The target is a bacterial acyl carrier protein: MSKDILEQVKSVAADVFGVPAESLSGASSPESVEAWDSVQHLSLAMAVEAHFGITLEPEDIEKMQTLDGVAARVQRHTRA

The starting binder is an antibody Fv: VH: EVQLVESGGSVVQPGRALRLSCAASGITLSNNFMYWVRQAPGKGLEWLGVISNNLGITYYADSVKGRFTISRDNSKNTLYLQMNSLRIEDTAVYYCAKVEFGSPFGVPGAGVWGQGTTVTVSS VL: QSVLTQPRSVSGSPGQSVTISCTGTSSDVGSYYYVSWYQQHPGKAPKFMIYDVSKRASGVPDRFSGSKSGNTASLIISGLQAEDEADYYCSSRLSTRNWVFGGGTQLTVL

A model of the two together, with the target as the first chain:
Amino acid sequence: MSKDILEQVKSVAADVFGVPAESLSGASSPESVEAWDSVQHLSLAMAVEAHFGITLEPEDIEKMQTLDGVAARVQRHTRA
Amino acid sequence: EVQLVESGGSVVQPGRALRLSCAASGITLSNNFMYWVRQAPGKGLEWLGVISNNLGITYYADSVKGRFTISRDNSKNTLYLQMNSLRIEDTAVYYCAKVEFGSPFGVPGAGVWGQGTTVTVSS
Amino acid sequence: QSVLTQPRSVSGSPGQSVTISCTGTSSDVGSYYYVSWYQQHPGKAPKFMIYDVSKRASGVPDRFSGSKSGNTASLIISGLQAEDEADYYCSSRLSTRNWVFGGGTQLTVL
Repeated sequence: MSKDILEQVKSVAADVFGVPAESLSGASSPESVEAWDSVQHLSLAMAVEAHFGITLEPEDIEKMQTLDGVAARVQRHTRA
Repeated sequence: EVQLVESGGSVVQPGRALRLSCAASGITLSNNFMYWVRQAPGKGLEWLGVISNNLGITYYADSVKGRFTISRDNSKNTLYLQMNSLRIEDTAVYYCAKVEFGSPFGVPGAGVWGQGTTVTVSS
Repeated sequence: QSVLTQPRSVSGSPGQSVTISCTGTSSDVGSYYYVSWYQQHPGKAPKFMIYDVSKRASGVPDRFSGSKSGNTASLIISGLQAEDEADYYCSSRLSTRNWVFGGGTQLTVL
């Protein structure tokens, strides 16, 4: 997994959740981030799509259980 | 109580533009996902698009992409559908709907609907 | 044409049970259809009935239930009443960008 992708995912997630990016890690999850509820989960998915120019499938959205998971789904959809 | 009231529907000629409004009460629009949905006479429901909370990211159905634009004015707590290059097949009742989320990873639904506003496109 | 297929009509008598089906295509996304159901009486806006396949929206009687098997979701209405006569739509998300409704099913109570 590219560390550049995770850094970008953390930046996007920080904007969506309204928290500092330095408070997030690859292990951050709906259980560790209070703002990460169902509404913000879909918001995060859409923001990630917009940022990376990709389209996530429903199965990808289910597998986004941590920010590392989000980065992994992004990696699968980017050709580089 | 959440209430949505659509307005702005009228009879217009093909090729013209029209803007629909959806006035909301009991919620703050910027905290919610909102849908536009239409229903042609005697036909089923057709999802048109979504606007996300806060960031205002929009997605559109292929049937209207490039012609319709969803926006909102947070100071008026009002959602808009700008419809350009209207066609006879755009004749329908237009609904706005508040998106409801169930389980953390479930598919959201259209939980609260307005009563609709009618657009007729005819020459 | 909708990627969610519903029968055009179903009928039942008061007190009976009816089932309305909603079948997705067998494409790559078929196993993970999360389905919601809407009821629409003539001249009225749709009403949110069932979400997440089987959960009832607030105020919906427990005689309405939902289930899913494979690519087919079902709305089951038991103890059928005259006021249940309406059109019923299923809906699902195919991606973050593609929400769709089924074609609708007209329920007649005879």

Binder residues are labelled HC (heavy chain) or LC (light chain) and numbered sequentially along each chain. Unlabelled residues belong to the target.

The site centres on a helix that presents hydrophobic Val39, Leu42 and Met46 beside polar Gln40, Ser43 and Glu49. Nothing here is measured, as both structures and outcomes are computational predictions.

## Variant 1: HC p.Phe33Asn, p.Tyr59Trp and p.Phe101Asp

Together, these substitutions are predicted to render the binder less potent than the starting design.

HC Asn33 hydrogen bonds to Ser43 and the Val39 backbone but gives up the ring's packing against Leu42 and Met46. HC Asp101 only grazes Ser38, whereas phenylalanine also covers Val39 and Leu42. HC Trp59 keeps the Met46 contact and Glu49 hydrogen bond, adding Leu42 and Ala45. Stripping aromatic rings from a hydrophobic patch is the likely cost, though no substitution is isolated.

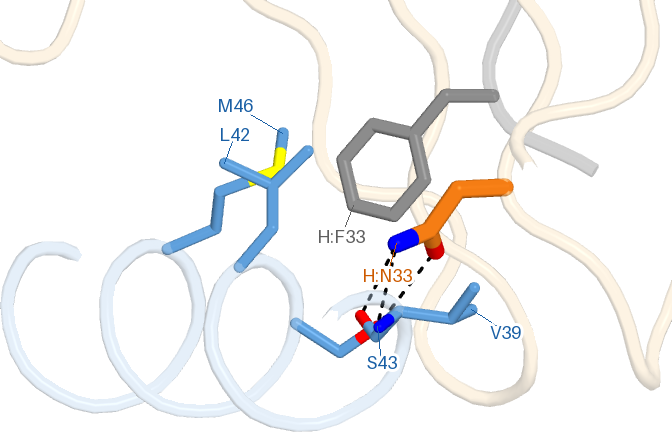
HC p.Phe33Asn (old side chain gray, new orange) with target Val39, Leu42, Ser43 and Met46 (blue). In every panel, a dashed line is a polar contact in that particular model; a bond that most other predictions lack is treated as absent in the text.

## Variant 2: HC p.Leu55Phe

This variant's predicted affinity seems lower than that of the starting design.

In CDR-H2, HC Leu55 just brushes Val16 and Ala47, while phenylalanine lies against Asp15 and Val16. Extra contact need not help: the ring may shield the charged Asp15 from water without offering it a partner.

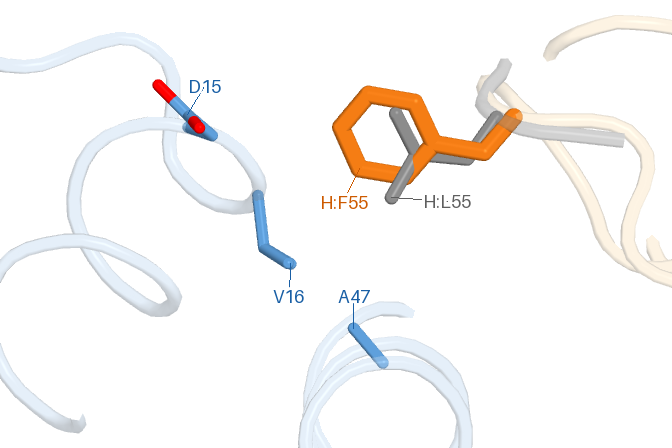
HC p.Leu55Phe with target Asp15, Val16 and Ala47.

## Variant 3: HC p.Ile57Leu

For the binder carrying this substitution, modelled association is on par with the starting design.

Both isomers rest on Met46 and Ala47, suggesting that this CDR-H2 position accepts either branching pattern. Isoleucine stays.

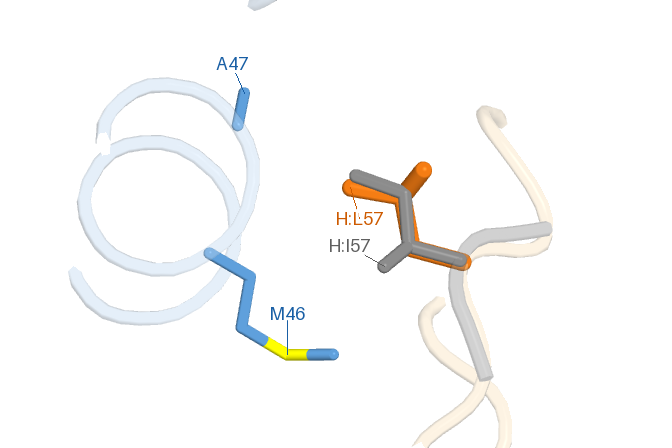
HC p.Ile57Leu with target Met46 and Ala47.

## Variant 4: HC p.Ser52Val

Taken alone, this substitution is predicted to make the binder hold the target far less tightly.

HC Ser52, also in CDR-H2, sits against Met46. With valine, the complex cannot be placed reliably, so there are no new contacts to interpret. Possibly a nonpolar, beta-branched side chain fits poorly here. The starting design remains the best design so far.

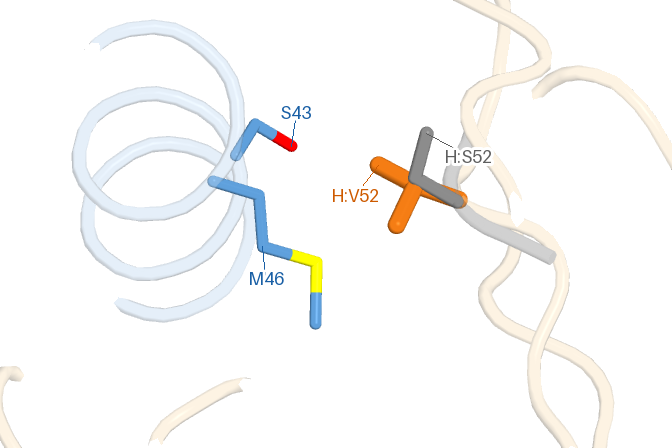
HC p.Ser52Val with target Ser43 and Met46.

## Variant 5: LC p.Leu94Met

No effect on affinity is expected from this substitution.

This CDR-L3 leucine skims Glu57 and Pro58, and methionine skims only Pro58. The position is probably too peripheral for a conservative swap to matter, and leucine stays.

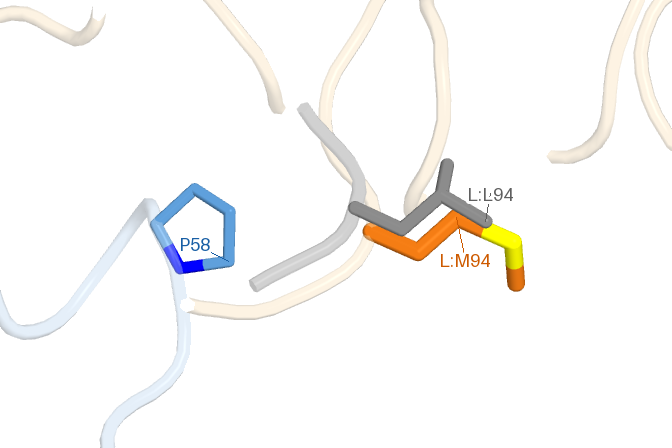
LC p.Leu94Met with target Pro58.

## Variant 6: HC p.Phe101Trp

This variant shows poorer predicted binding than the starting design.

In CDR-H3, HC Phe101 lies across Ser38, Val39 and Leu42. Tryptophan keeps Ser38 and Leu42 but loses Val39, which suggests that the smaller ring better matches this stretch of helix.

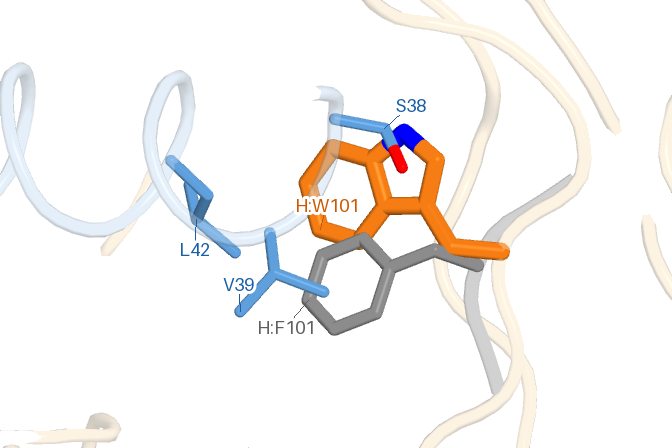
HC p.Phe101Trp with target Ser38, Val39 and Leu42.

## Variant 7: HC p.Ser103Asp

As modelled, this substitution renders the binder neither more nor less potent.

Either side chain only grazes Ser38, so the new charge has little to engage. The HC Gly102 backbone gains a hydrogen bond to Ser38, and LC Arg97 gains one to Thr55, without evident benefit. Serine is retained.

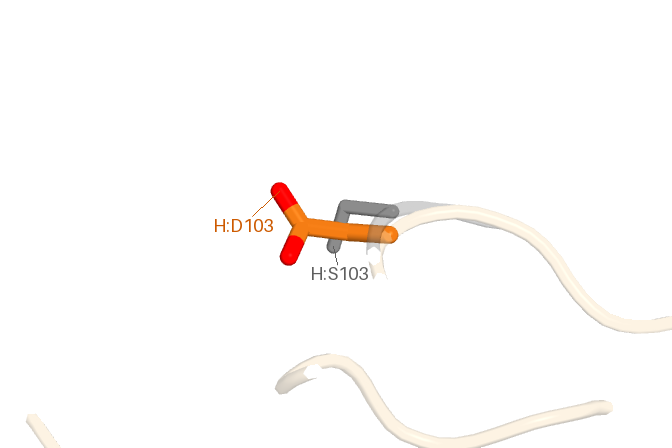
Close-up of HC p.Ser103Asp.

## Variant 8: HC p.Pro104Trp

This variant's computed affinity appears higher than that of the starting design.

Proline at this CDR-H3 position hardly reaches Ser38 and His41. Tryptophan settles against both and extends to the loop residues Pro30, Trp36 and Asp37. The broad indole probably buries surface that proline leaves uncovered. This becomes the best design so far.

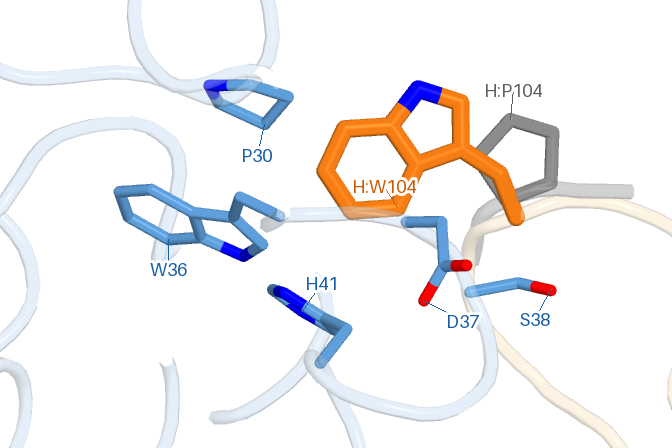
HC p.Pro104Trp with target Pro30, Trp36, Asp37, Ser38 and His41.

## Variant 9: HC p.Phe105Trp

With this substitution added, predicted association is level with the best design so far.

HC Phe105 now contacts His41, Glu62 and Gln65. Tryptophan keeps His41 and Glu62 but loses Gln65, so the larger ring apparently brings no net advantage. It is not carried forward here.

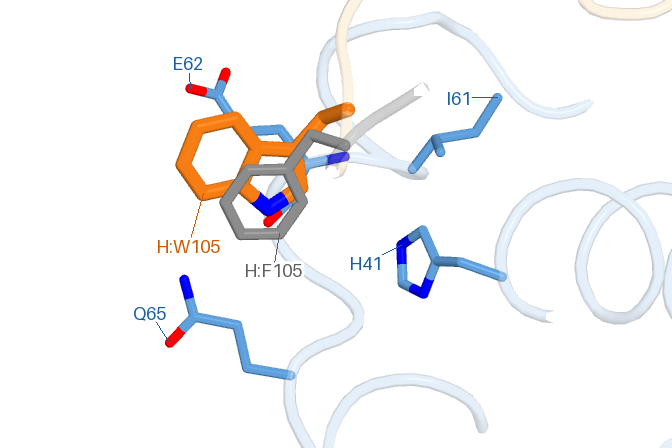
HC p.Phe105Trp with target His41, Ile61, Glu62 and Gln65.

## Variant 10: HC p.Ser52Asn

By prediction, this variant may well bind more tightly than the best design so far.

Asparagine preserves serine's contact with Met46 and adds a hydrogen bond to Ser43, plausibly because its amide reaches further than a hydroxyl. Set beside the valine result, this points to polarity and shape mattering more than small size. HC Asn52 is carried forward with HC Trp104.

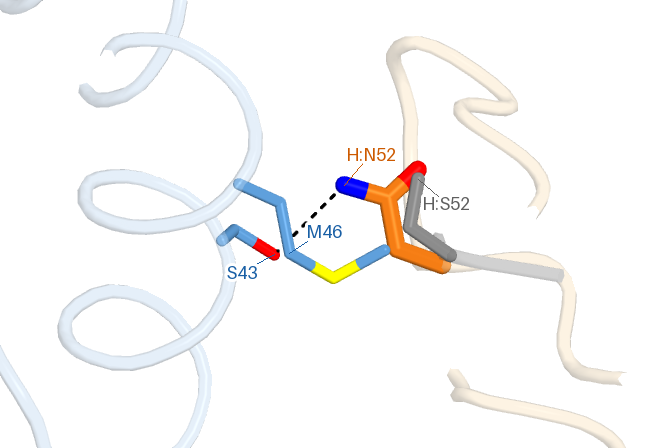
HC p.Ser52Asn with target Ser43 and Met46.

## Variant 11: HC p.Tyr59Leu, HC p.Phe101Ile and LC p.Leu94Thr

The expected effect of this combination on affinity is detrimental.

HC Leu59 still meets Met46 but lacks tyrosine's hydroxyl for bonding to Glu49. HC Ile101 keeps Ser38 and Val39 but loses Leu42, and LC Thr94 gives up a faint contact with Pro58. LC Thr96 also lets go of Glu49, although LC Arg97 gains a salt bridge there. The lost hydrogen bonds and Leu42 packing could each contribute. None of these substitutions is kept.

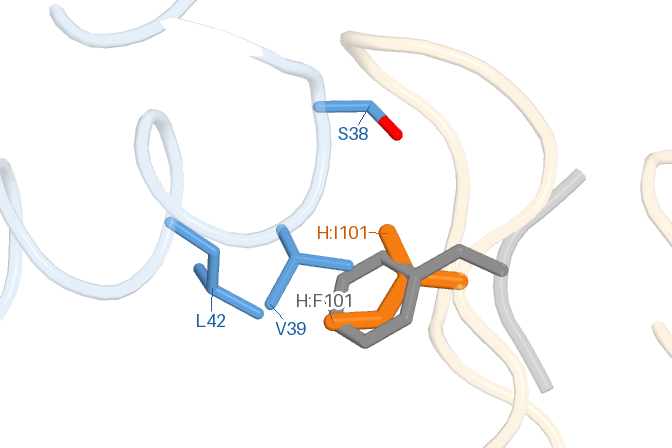
HC p.Phe101Ile with target Ser38, Val39 and Leu42.

## Variant 12: HC p.Asn53Asp, HC p.Ile57Leu and LC p.Arg97Gly

This variant shows much poorer predicted binding than the best design so far and is dropped.

Beforehand, HC Asn53 hydrogen bonds to Gln40 and Ser43, HC Ile57 rests on Met46 and Ala47, and LC Arg97 bonds to the Ile54 backbone. Afterwards, no dependable binding geometry emerges. HC p.Ile57Leu is neutral in variant 3, so suspicion falls on the others: aspartate replaces a hydrogen bond donor with negative charge, and glycine removes a positive side chain facing an acidic target.

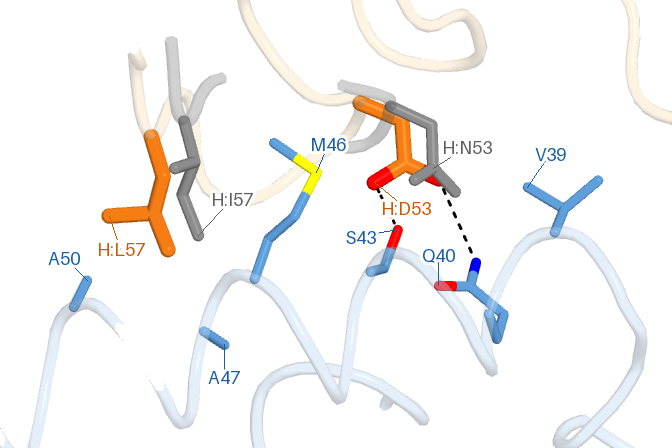
HC p.Asn53Asp and HC p.Ile57Leu with target Gln40, Ser43, Met46 and Ala47.

## Variant 13: HC p.Phe105Trp, HC p.Pro108Phe and LC p.Arg93Phe

Together, these substitutions are predicted to render the binder more potent than the best design so far.

HC Trp105 keeps His41 and Glu62 while adding Leu42 and Ile61. HC Phe108 presses against Leu42, which proline only brushes. In CDR-L3, LC Phe93 packs against Leu42, Pro58 and Ile61, where arginine makes only glancing contact with Leu42 and Ile61.

The rings plausibly form a shared hydrophobic cover over Leu42 and the neighbouring helix. HC p.Phe105Trp is neutral in variant 9, so the gain probably needs at least one of its partners. All three are carried forward.

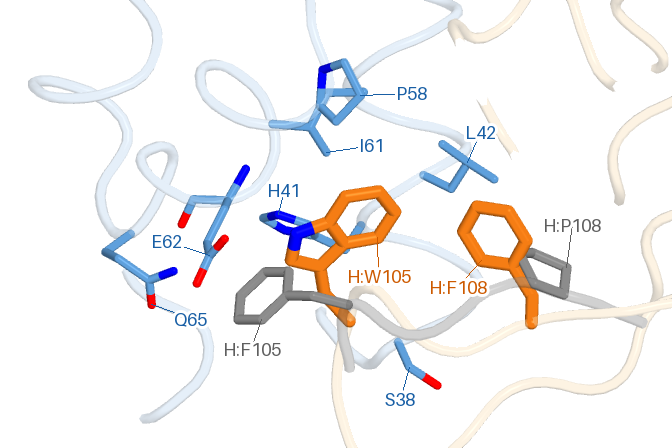
HC p.Phe105Trp and HC p.Pro108Phe with target His41, Leu42, Ile61 and Glu62.

## Variant 14: HC p.Asn53Phe

Modelled affinity seems lower for this variant than for the best design so far.

Phenylalanine forfeits the hydrogen bonds to Gln40 and Ser43 and finds no lasting contact in exchange. This polar spot appears to need a hydrogen bonding partner, and asparagine stays.

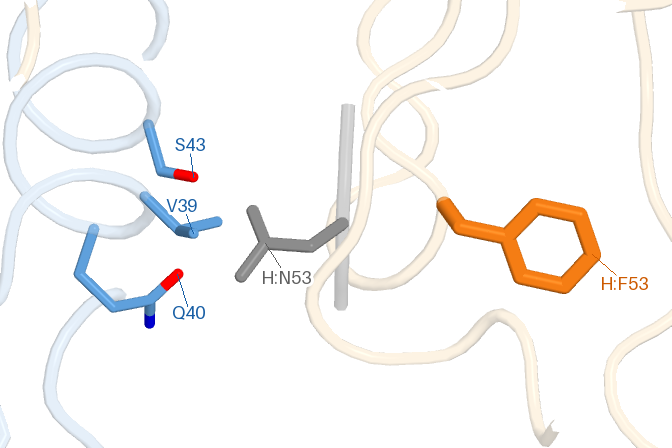
HC p.Asn53Phe with target Val39, Gln40 and Ser43.

## Variant 15: HC p.Gly102Ser

For the binder carrying this substitution, predicted association matches the best design so far.

The glycine backbone hydrogen bonds to Ser38, whereas serine makes no persistent target contact. That bond may contribute little, consistent with variant 7, where gaining it brings no benefit. Glycine is retained.

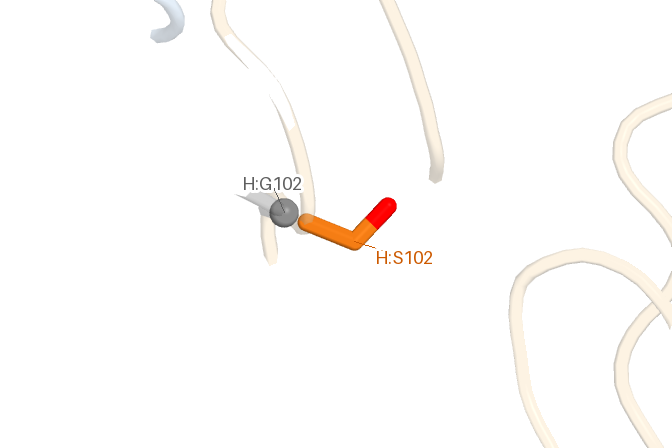
Close-up of HC p.Gly102Ser.

## The resulting design and what the target favors

The best design overall carries HC p.Ser52Asn, HC p.Pro104Trp, HC p.Phe105Trp, HC p.Pro108Phe and LC p.Arg93Phe. It is predicted to bind far better than the starting design, with a confidently modelled interface.

Its sequence is: VH: EVQLVESGGSVVQPGRALRLSCAASGITLSNNFMYWVRQAPGKGLEWLGVINNNLGITYYADSVKGRFTISRDNSKNTLYLQMNSLRIEDTAVYYCAKVEFGSWWGVFGAGVWGQGTTVTVSS VL: QSVLTQPRSVSGSPGQSVTISCTGTSSDVGSYYYVSWYQQHPGKAPKFMIYDVSKRASGVPDRFSGSKSGNTASLIISGLQAEDEADYYCSSFLSTRNWVFGGGTQLTVL

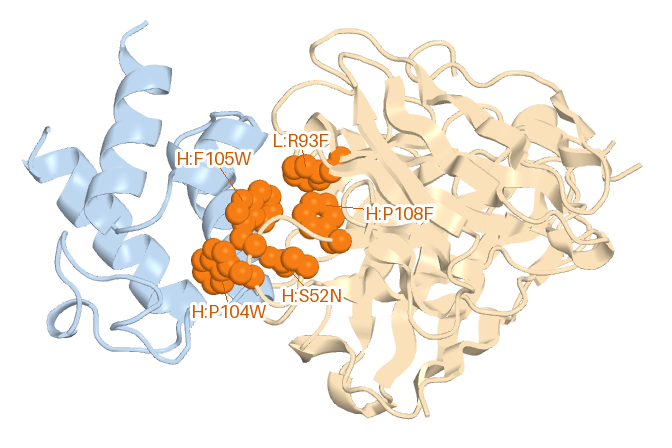
The final complex, with the target pale blue, the binder pale orange and the substituted side chains as orange spheres.

The predictions favor aromatic cover over Val39, Leu42 and Met46, supplied by HC Phe33, HC Tyr59, HC Phe101 and LC Trp99. They also favor extending it toward Pro30 with HC Trp104, and across Leu42 and Ile61 with HC Trp105, HC Phe108 and LC Phe93 as a group. At HC 57, isoleucine or leucine serves.

Along the polar edge, they favor neutral amides at HC 52 and HC 53, facing Ser43 and Gln40. Glu49 is met by the hydroxyls of HC Tyr59 and LC Thr96 and the positive charge of LC Arg97.

They disfavor valine at HC 52, phenylalanine at HC 53 or HC 55, and tryptophan at HC 101, along with combinations that strip central rings or polar partners. Added bulk is expected to help where it covers open surface while preserving the central packing and hydrogen bonds.